# Fitting a minibinder to a helical site on a BAR domain-containing protein

A surface that mixes oily side chains with charged ones poses a chemical problem: a binder must cover the oily parts without stranding polar groups away from water. Our site is such a surface, built mostly of helices and bordered by a short loop, on a BAR domain-containing protein from *Steinernema carpocapsae*. All structures and outcomes described here come from computational prediction, and none from experiment.

The target sequence is: MRSSAKRSVSLIFPLPSPRLPLQVICPLRAWITTDFARVNKEIQRLYFDRQEAQSVAPSPSSEMASMMRTKNQLKKEINRDRVNREFDRQTEVVTAEMRKMPTILARHAKIVKSYGEVLRAYHHNASSTFKVAGAQKI

The starting binder, 84 residues long, is: MAEKEESAKTLKKLLKSFKKVIKKSKKSGDKDVSKNLESIRDDAEEMLSFFIAGGVDDDDDEEILETFLARAAHFALQFLELRR

This starting design has no reliably predicted position on the target. Each variant makes one change to the binder and is compared with the best design so far.

## 1. Leucine 82 to lysine

All told, the leucine 82 to lysine variant is predicted to bind more weakly. The change puts a positive charge in place of a hydrophobic side chain in the binder's third helix. Neither version docks convincingly, so no contact can explain the difference.

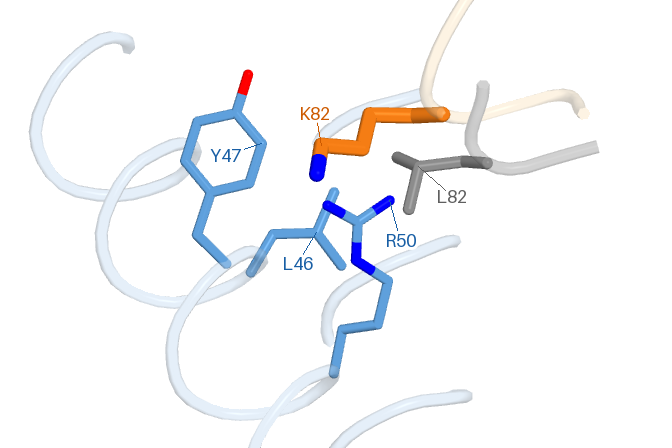
Leucine 82 (gray) to lysine (orange), with the old binder laid onto the new pose and the target's Leu46, Tyr47 and Arg50 in blue. These views use one predicted model apiece and draw its polar contacts as dashes; the discussion ignores those that don't recur across predictions.

## 2. Isoleucine 40 to valine

Prediction places isoleucine 40 to valine below the best design so far. Valine keeps the branched shape at this position in the second helix but is one carbon shorter. Lost hydrophobic surface may matter, although both poses are too uncertain to show it.

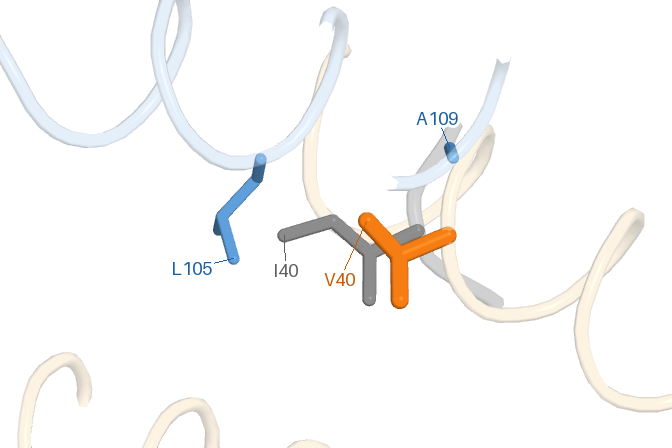
Isoleucine 40 to valine, with the old binder laid onto the new pose, beside the target's Leu105 and Ala109.

## 3. Phenylalanine 75 to arginine

Changing phenylalanine 75 to arginine weakens predicted binding. An aromatic ring in the third helix gives way to a flexible, charged chain that is costly to bury. That is a plausible reason only, since neither binder finds a dependable placement.

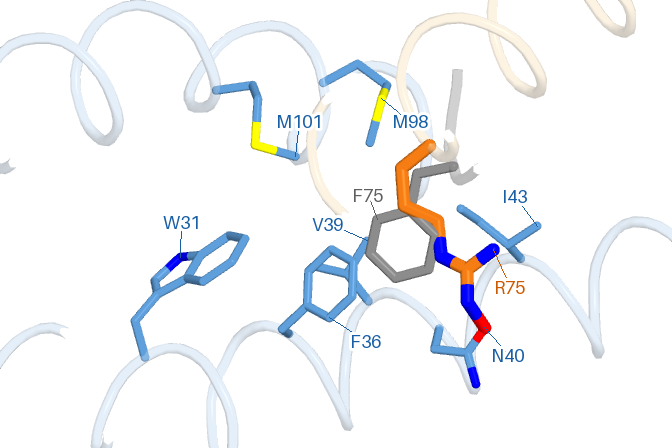
Phenylalanine 75 to arginine, with target residues including Phe36, Val39, Ile43 and Met101.

## 4. Phenylalanine 68 to leucine

What phenylalanine 68 to leucine does to modelled binding is weaken it. This third-helix position stays hydrophobic but loses its broad, flat ring. Size or shape may therefore count here, though we have no trustworthy contacts to check.

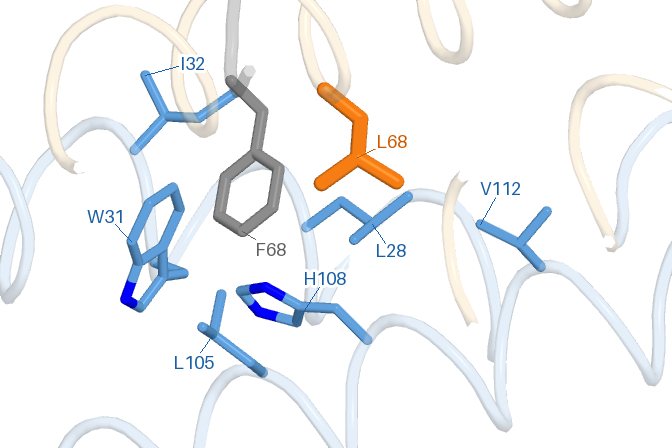
Phenylalanine 68 to leucine, with target residues including Leu28, Trp31, Ile32 and Leu105.

## 5. Methionine 47 to alanine

On balance, the methionine 47 to alanine variant is expected to bind more weakly. Methionine can bend to fill an irregular hollow, whereas alanine offers only a methyl group from the second helix. With docking unresolved before and after, poorer filling remains a guess.

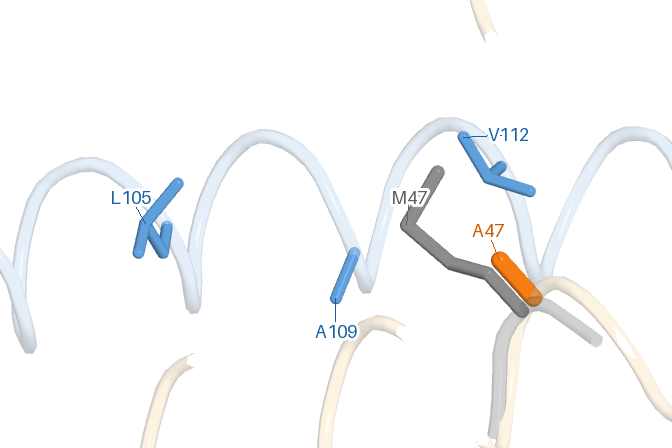
Methionine 47 to alanine, with the target's Leu105, Ala109 and Val112.

## 6. Phenylalanine 50 to histidine

Phenylalanine 50 to histidine falls below the best design so far in predicted binding. The second helix retains a ring, but a smaller and more polar one, perhaps less willing to leave water. Again, neither model fixes the binder in place.

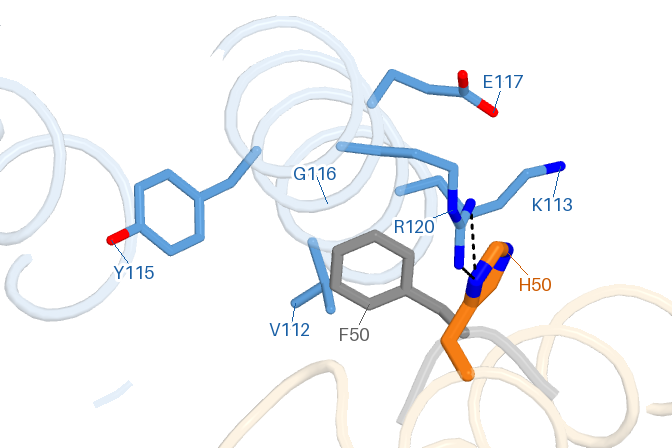
Phenylalanine 50 to histidine, with target residues including Val112, Lys113 and Gly116.

## 7. Phenylalanine 68 to aspartate

Changing phenylalanine 68 to aspartate weakens computed binding. The poses stay uncertain, so contacts give no explanation. Since both a short acid and the hydrophobic leucine fall short of phenylalanine, we can tentatively infer a preference for the large ring.

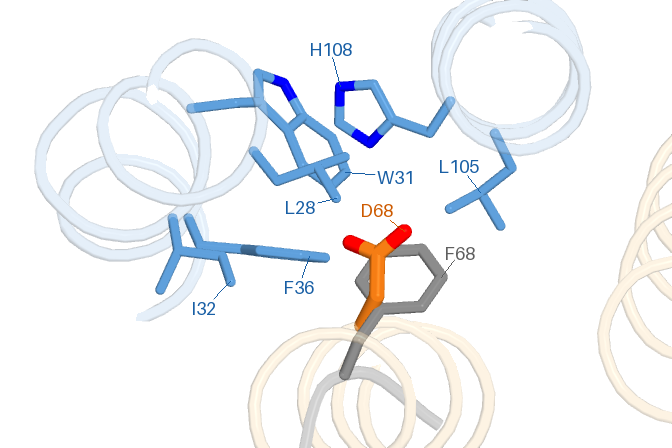
Phenylalanine 68 to aspartate, with target residues including Leu28, Trp31, Ile32 and Phe36.

## 8. Arginine 71 to glutamate

The predicted effect of arginine 71 to glutamate is to weaken binding. This reverses a charge on the third helix, which alters the binder's own electrostatics as well as the surface it presents. Without a settled pose, we cannot separate the two.

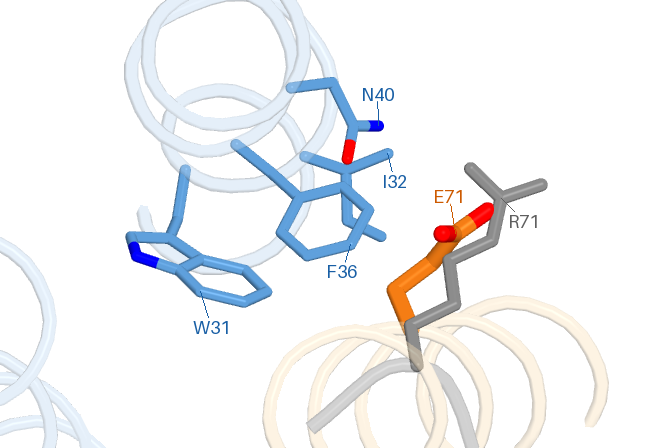
Arginine 71 to glutamate, with the target's Trp31, Ile32, Phe36 and Asn40.

## 9. Arginine 71 to phenylalanine

Overall, the arginine 71 to phenylalanine variant is predicted to bind more weakly. Trading the charge for a bulky hydrophobic ring leaves the docking just as unresolved, and the cause unknown. The starting design is still the best so far.

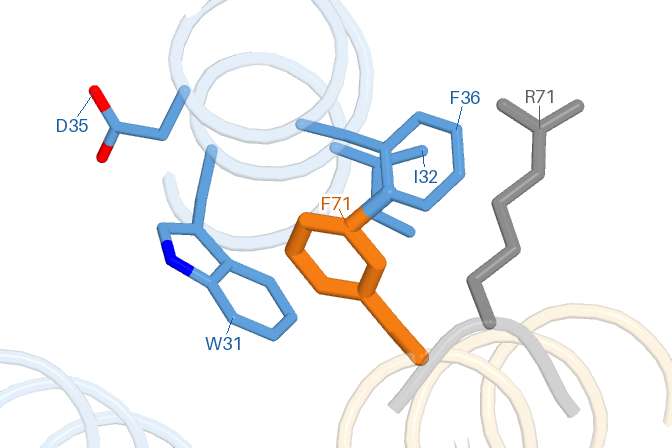
Arginine 71 to phenylalanine, with the target's Trp31, Ile32, Asp35 and Phe36.

## 10. Glycine 54 to isoleucine

Prediction places glycine 54 to isoleucine above the best design so far. Where the glycine version has no dependable pose, this binder docks, with Ile54 at the end of its second helix resting against the target's Tyr115, Gly116 and Leu119.

A target glycine leaves room on a helix surface, and the new side chain probably uses that room while reaching the hydrophobic neighbors. Replacing the binder's flexible glycine may also steady its own helix. We carry Ile54 forward.

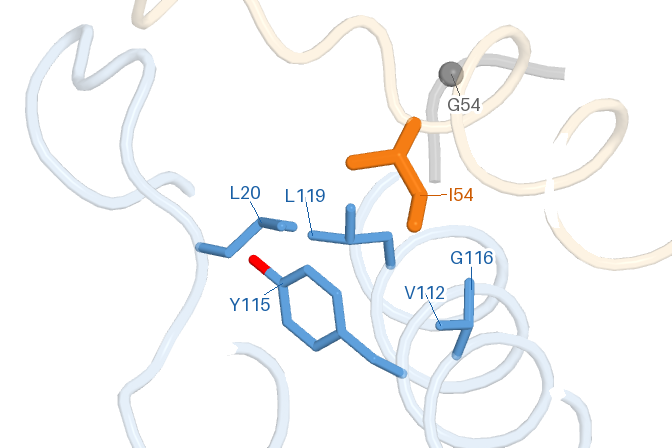
Glycine 54 to isoleucine, with target residues including Tyr115, Gly116 and Leu119.

## 11. Glutamate 81 to lysine

Changing glutamate 81 to lysine weakens predicted binding. Glu81, late in the third helix, has a hydrogen bond from its backbone to the target's Arg50, and with lysine the pose becomes unreliable. Lysine has the same backbone, so the likelier cause is a positive charge brought near that arginine.

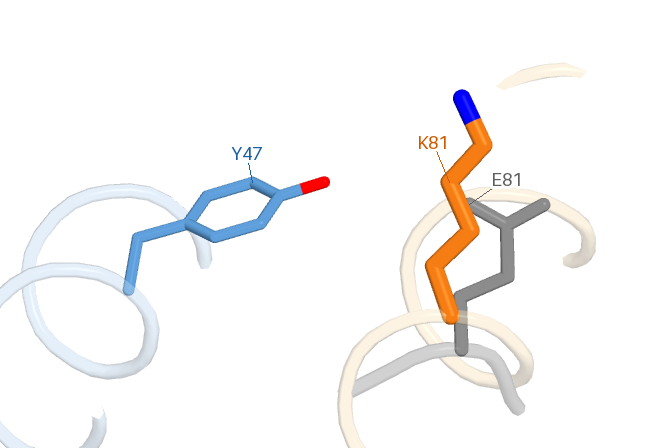
Glutamate 81 to lysine, with the target's Tyr47.

## 12. Arginine 71 to glutamate, with Ile54 present

What arginine 71 to glutamate does to modelled binding here is weaken it greatly. Arg71 lies against the target's Trp31, Ile32 and Phe36 and hydrogen-bonds to the backbone of Ile32. With glutamate, the binder no longer docks convincingly. A carboxylate is probably a poor neighbor for these hydrophobic residues, since it is strongly hydrated and gains little from aromatic faces.

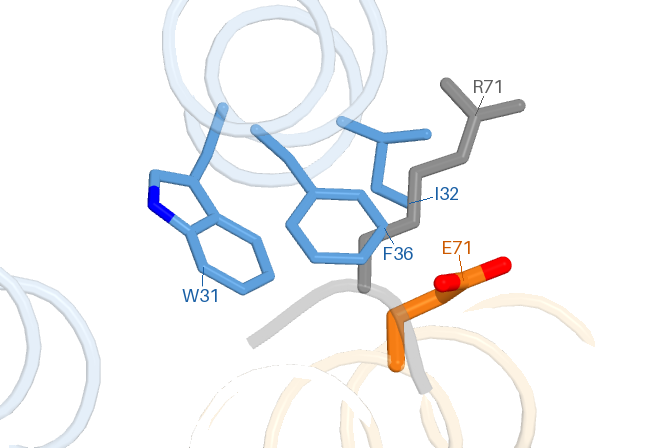
Arginine 71 to glutamate, with the target's Trp31, Ile32 and Phe36.

## 13. Aspartate 61 to asparagine

All told, the aspartate 61 to asparagine variant is predicted to bind far more strongly. Near the start of the third helix, Asp61 touches the target's Arg19, Leu20 and Ile25 and hydrogen-bonds to the Leu20 backbone. Asn61 keeps the contact with Leu20 and bonds to the target's His108 instead. A neutral amide, able both to donate and to accept hydrogen bonds, is probably easier to shelter here than an acid.

The wider interface shifts too. The binder's Met47 gains the target's Leu105 and Val112, and its Val33 replaces its Leu37 against the target's Met98. The binder's Asp43 loses a hydrogen bond to the backbone of target Ala106, and Ile54 leaves target Tyr115. The gain may thus partly reflect a reseating of the whole binder. We carry Asn61 forward.

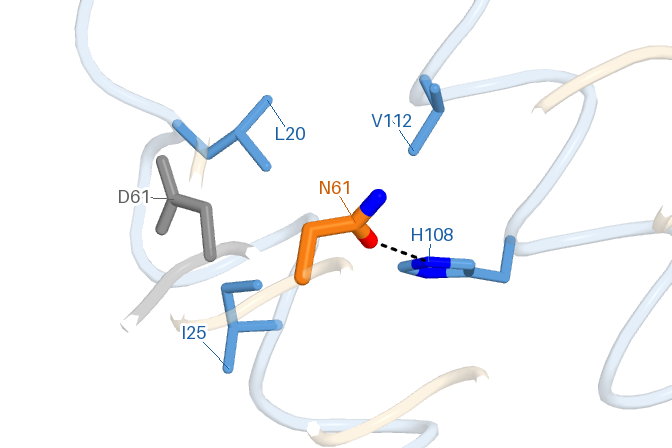
Aspartate 61 to asparagine, with the old binder laid onto the new pose, beside the target's Leu20, Ile25, His108 and Val112.

## 14. Aspartate 43 to glutamate

Aspartate 43 to glutamate comes out about level with the best design so far in predicted binding. From the second helix, Asp43 touches the target's Leu105 and Ala109, while Glu43 touches Leu105 and Ala106. The binder's Ser39 also meets the target's Pro102. The longer acid seems to exchange one small contact for another, and Asp43 stays.

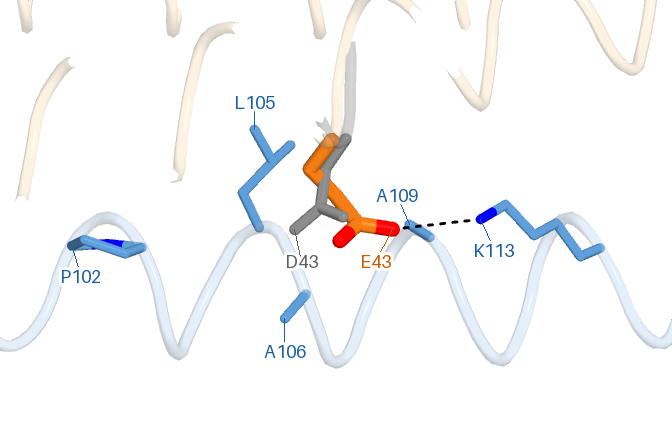
Aspartate 43 to glutamate, with target residues including Leu105, Ala106 and Ala109.

## 15. Alanine 44 to proline

Changing alanine 44 to proline sharply weakens computed binding. Ala44 only grazes the target's Leu105, yet with proline the dependable pose disappears. Proline lacks the backbone hydrogen that a helix needs, so it probably distorts the second helix and displaces neighboring contacts.

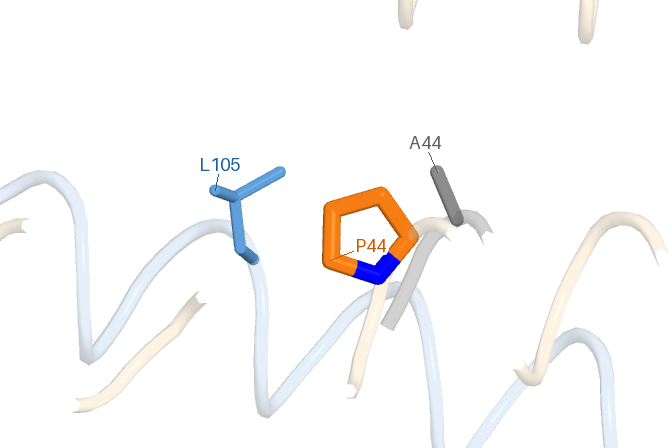
Alanine 44 to proline, with the target's Leu105.

## 16. Arginine 84 to valine

The predicted effect of arginine 84 to valine is to weaken binding greatly. Arg84, the binder's last residue, lies beyond the third helix and has no consistent contact with the target, but the valine variant loses its reliable placement. The contacts do not explain this result.

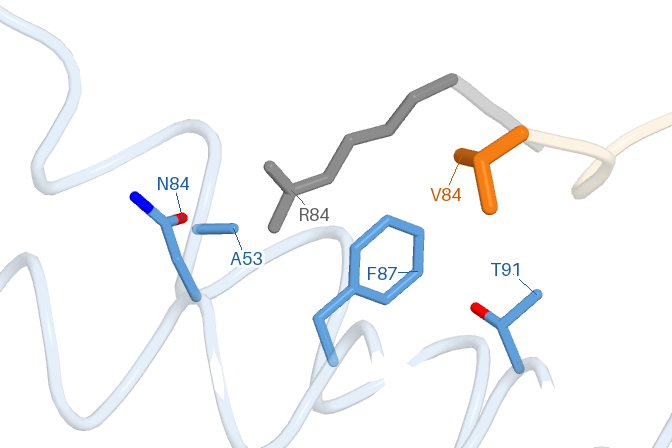
Arginine 84 to valine, with the target's Ala53, Asn84, Phe87 and Thr91.

## 17. Aspartate 43 to isoleucine

On balance, the aspartate 43 to isoleucine variant is expected to bind about as well as before. Ile43 keeps the target's Leu105, gives up Ala109 and adds Pro102 and Ala106. The binder's Ser39 and Asp60 also reach the target's Pro102 and Ile25, respectively. Two acids and a hydrophobe perform alike, which suggests a tolerant, partly exposed position. Asp43 stays.

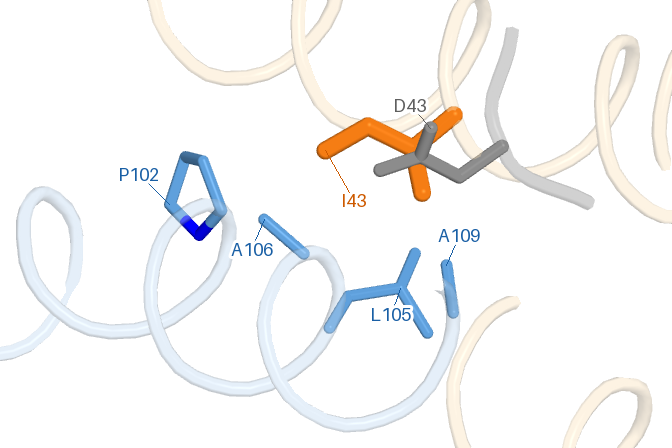
Aspartate 43 to isoleucine, with the target's Pro102, Leu105, Ala106 and Ala109.

## 18. Arginine 71 to glycine

Prediction places arginine 71 to glycine above the best design so far. Arg71 lies against the target's Trp31 and Phe36 and bonds to the Ile32 backbone, whereas Gly71 merely brushes Phe36 and Met101. Meanwhile the binder's Phe68 gains the target's Ile32 and Phe36. Its Phe75 gains the target's Asn40 but leaves Val94 and Met98, and its Val33 also leaves Met98.

Removing the side chain probably lets the neighboring rings settle onto this patch. That reading fits the poorer predictions for glutamate and phenylalanine, which both still occupy space, although they were tried in earlier backgrounds. We carry Gly71 forward.

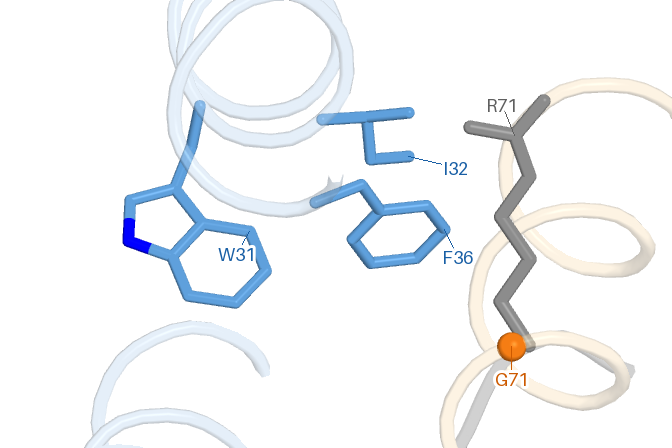
Arginine 71 to glycine, with the target's Trp31, Ile32 and Phe36.

## 19. Glycine 55 to leucine

Changing glycine 55 to leucine greatly weakens predicted binding. Gly55, in the loop between the second and third helices, has only a glancing contact with the target's Pro18, and the leucine variant has no trustworthy pose. The loop may need backbone angles that glycine adopts easily and leucine does not.

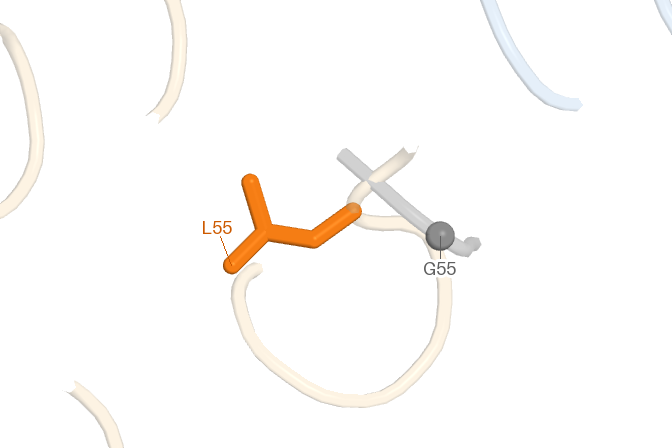
Glycine 55 to leucine, with no target residue close enough to be drawn.

## The final design

The best design overall is variant 18, which combines Ile54, Asn61 and Gly71. It is predicted to bind far better than the starting design, and its interface is modelled with confidence.

Its sequence is: MAEKEESAKTLKKLLKSFKKVIKKSKKSGDKDVSKNLESIRDDAEEMLSFFIAIGVDDDDNEEILETFLAGAAHFALQFLELRR

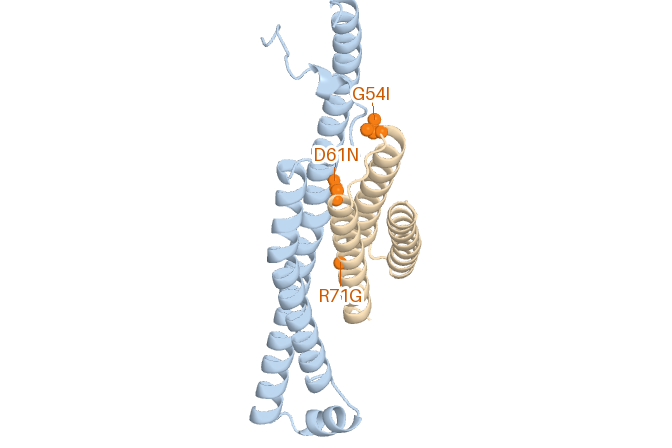
The final complex, with the target in pale blue, the binder in pale orange and the side chains that differ from the start as orange spheres.

## What this target wants from a binder

The predictions favor a hydrophobic face spread across two helices. On the binder's second helix, Ile40, Met47, Phe50 and Phe51 follow the target from Met101 through Leu105 and Val112 to Gly116. On the third, Ile64 and Phe68 cover the region around target Leu28 and Ile32, Phe75 meets Phe36, Val39 and Ile43, and Phe79 and Leu82 flank Leu46. Smaller or more polar replacements at binder positions 40, 47, 50, 68, 75 and 82 all fare worse, though that evidence comes from uncertain poses.

Polar contacts surround this face. The binder's Asp32, Glu46 and Asp60 form modelled salt bridges with the target's Arg99, Lys113 and Arg19, respectively, and its Asp57 and Asp58 hydrogen-bond to the backbone of the target's loop.

In the binder, the predictions favor a neutral amide at 61 beside the target's His108, and glycine at 71, apparently to leave room for nearby rings. They also favor isoleucine over glycine at 54, although it is not among the final design's main contacts. Position 43 accepts either acid or isoleucine. They disfavor glutamate or phenylalanine at 71, lysine at 81 near the target's Arg50, proline at 44 within the helix, leucine for the loop glycine at 55 and, for reasons the contacts leave open, valine at 84.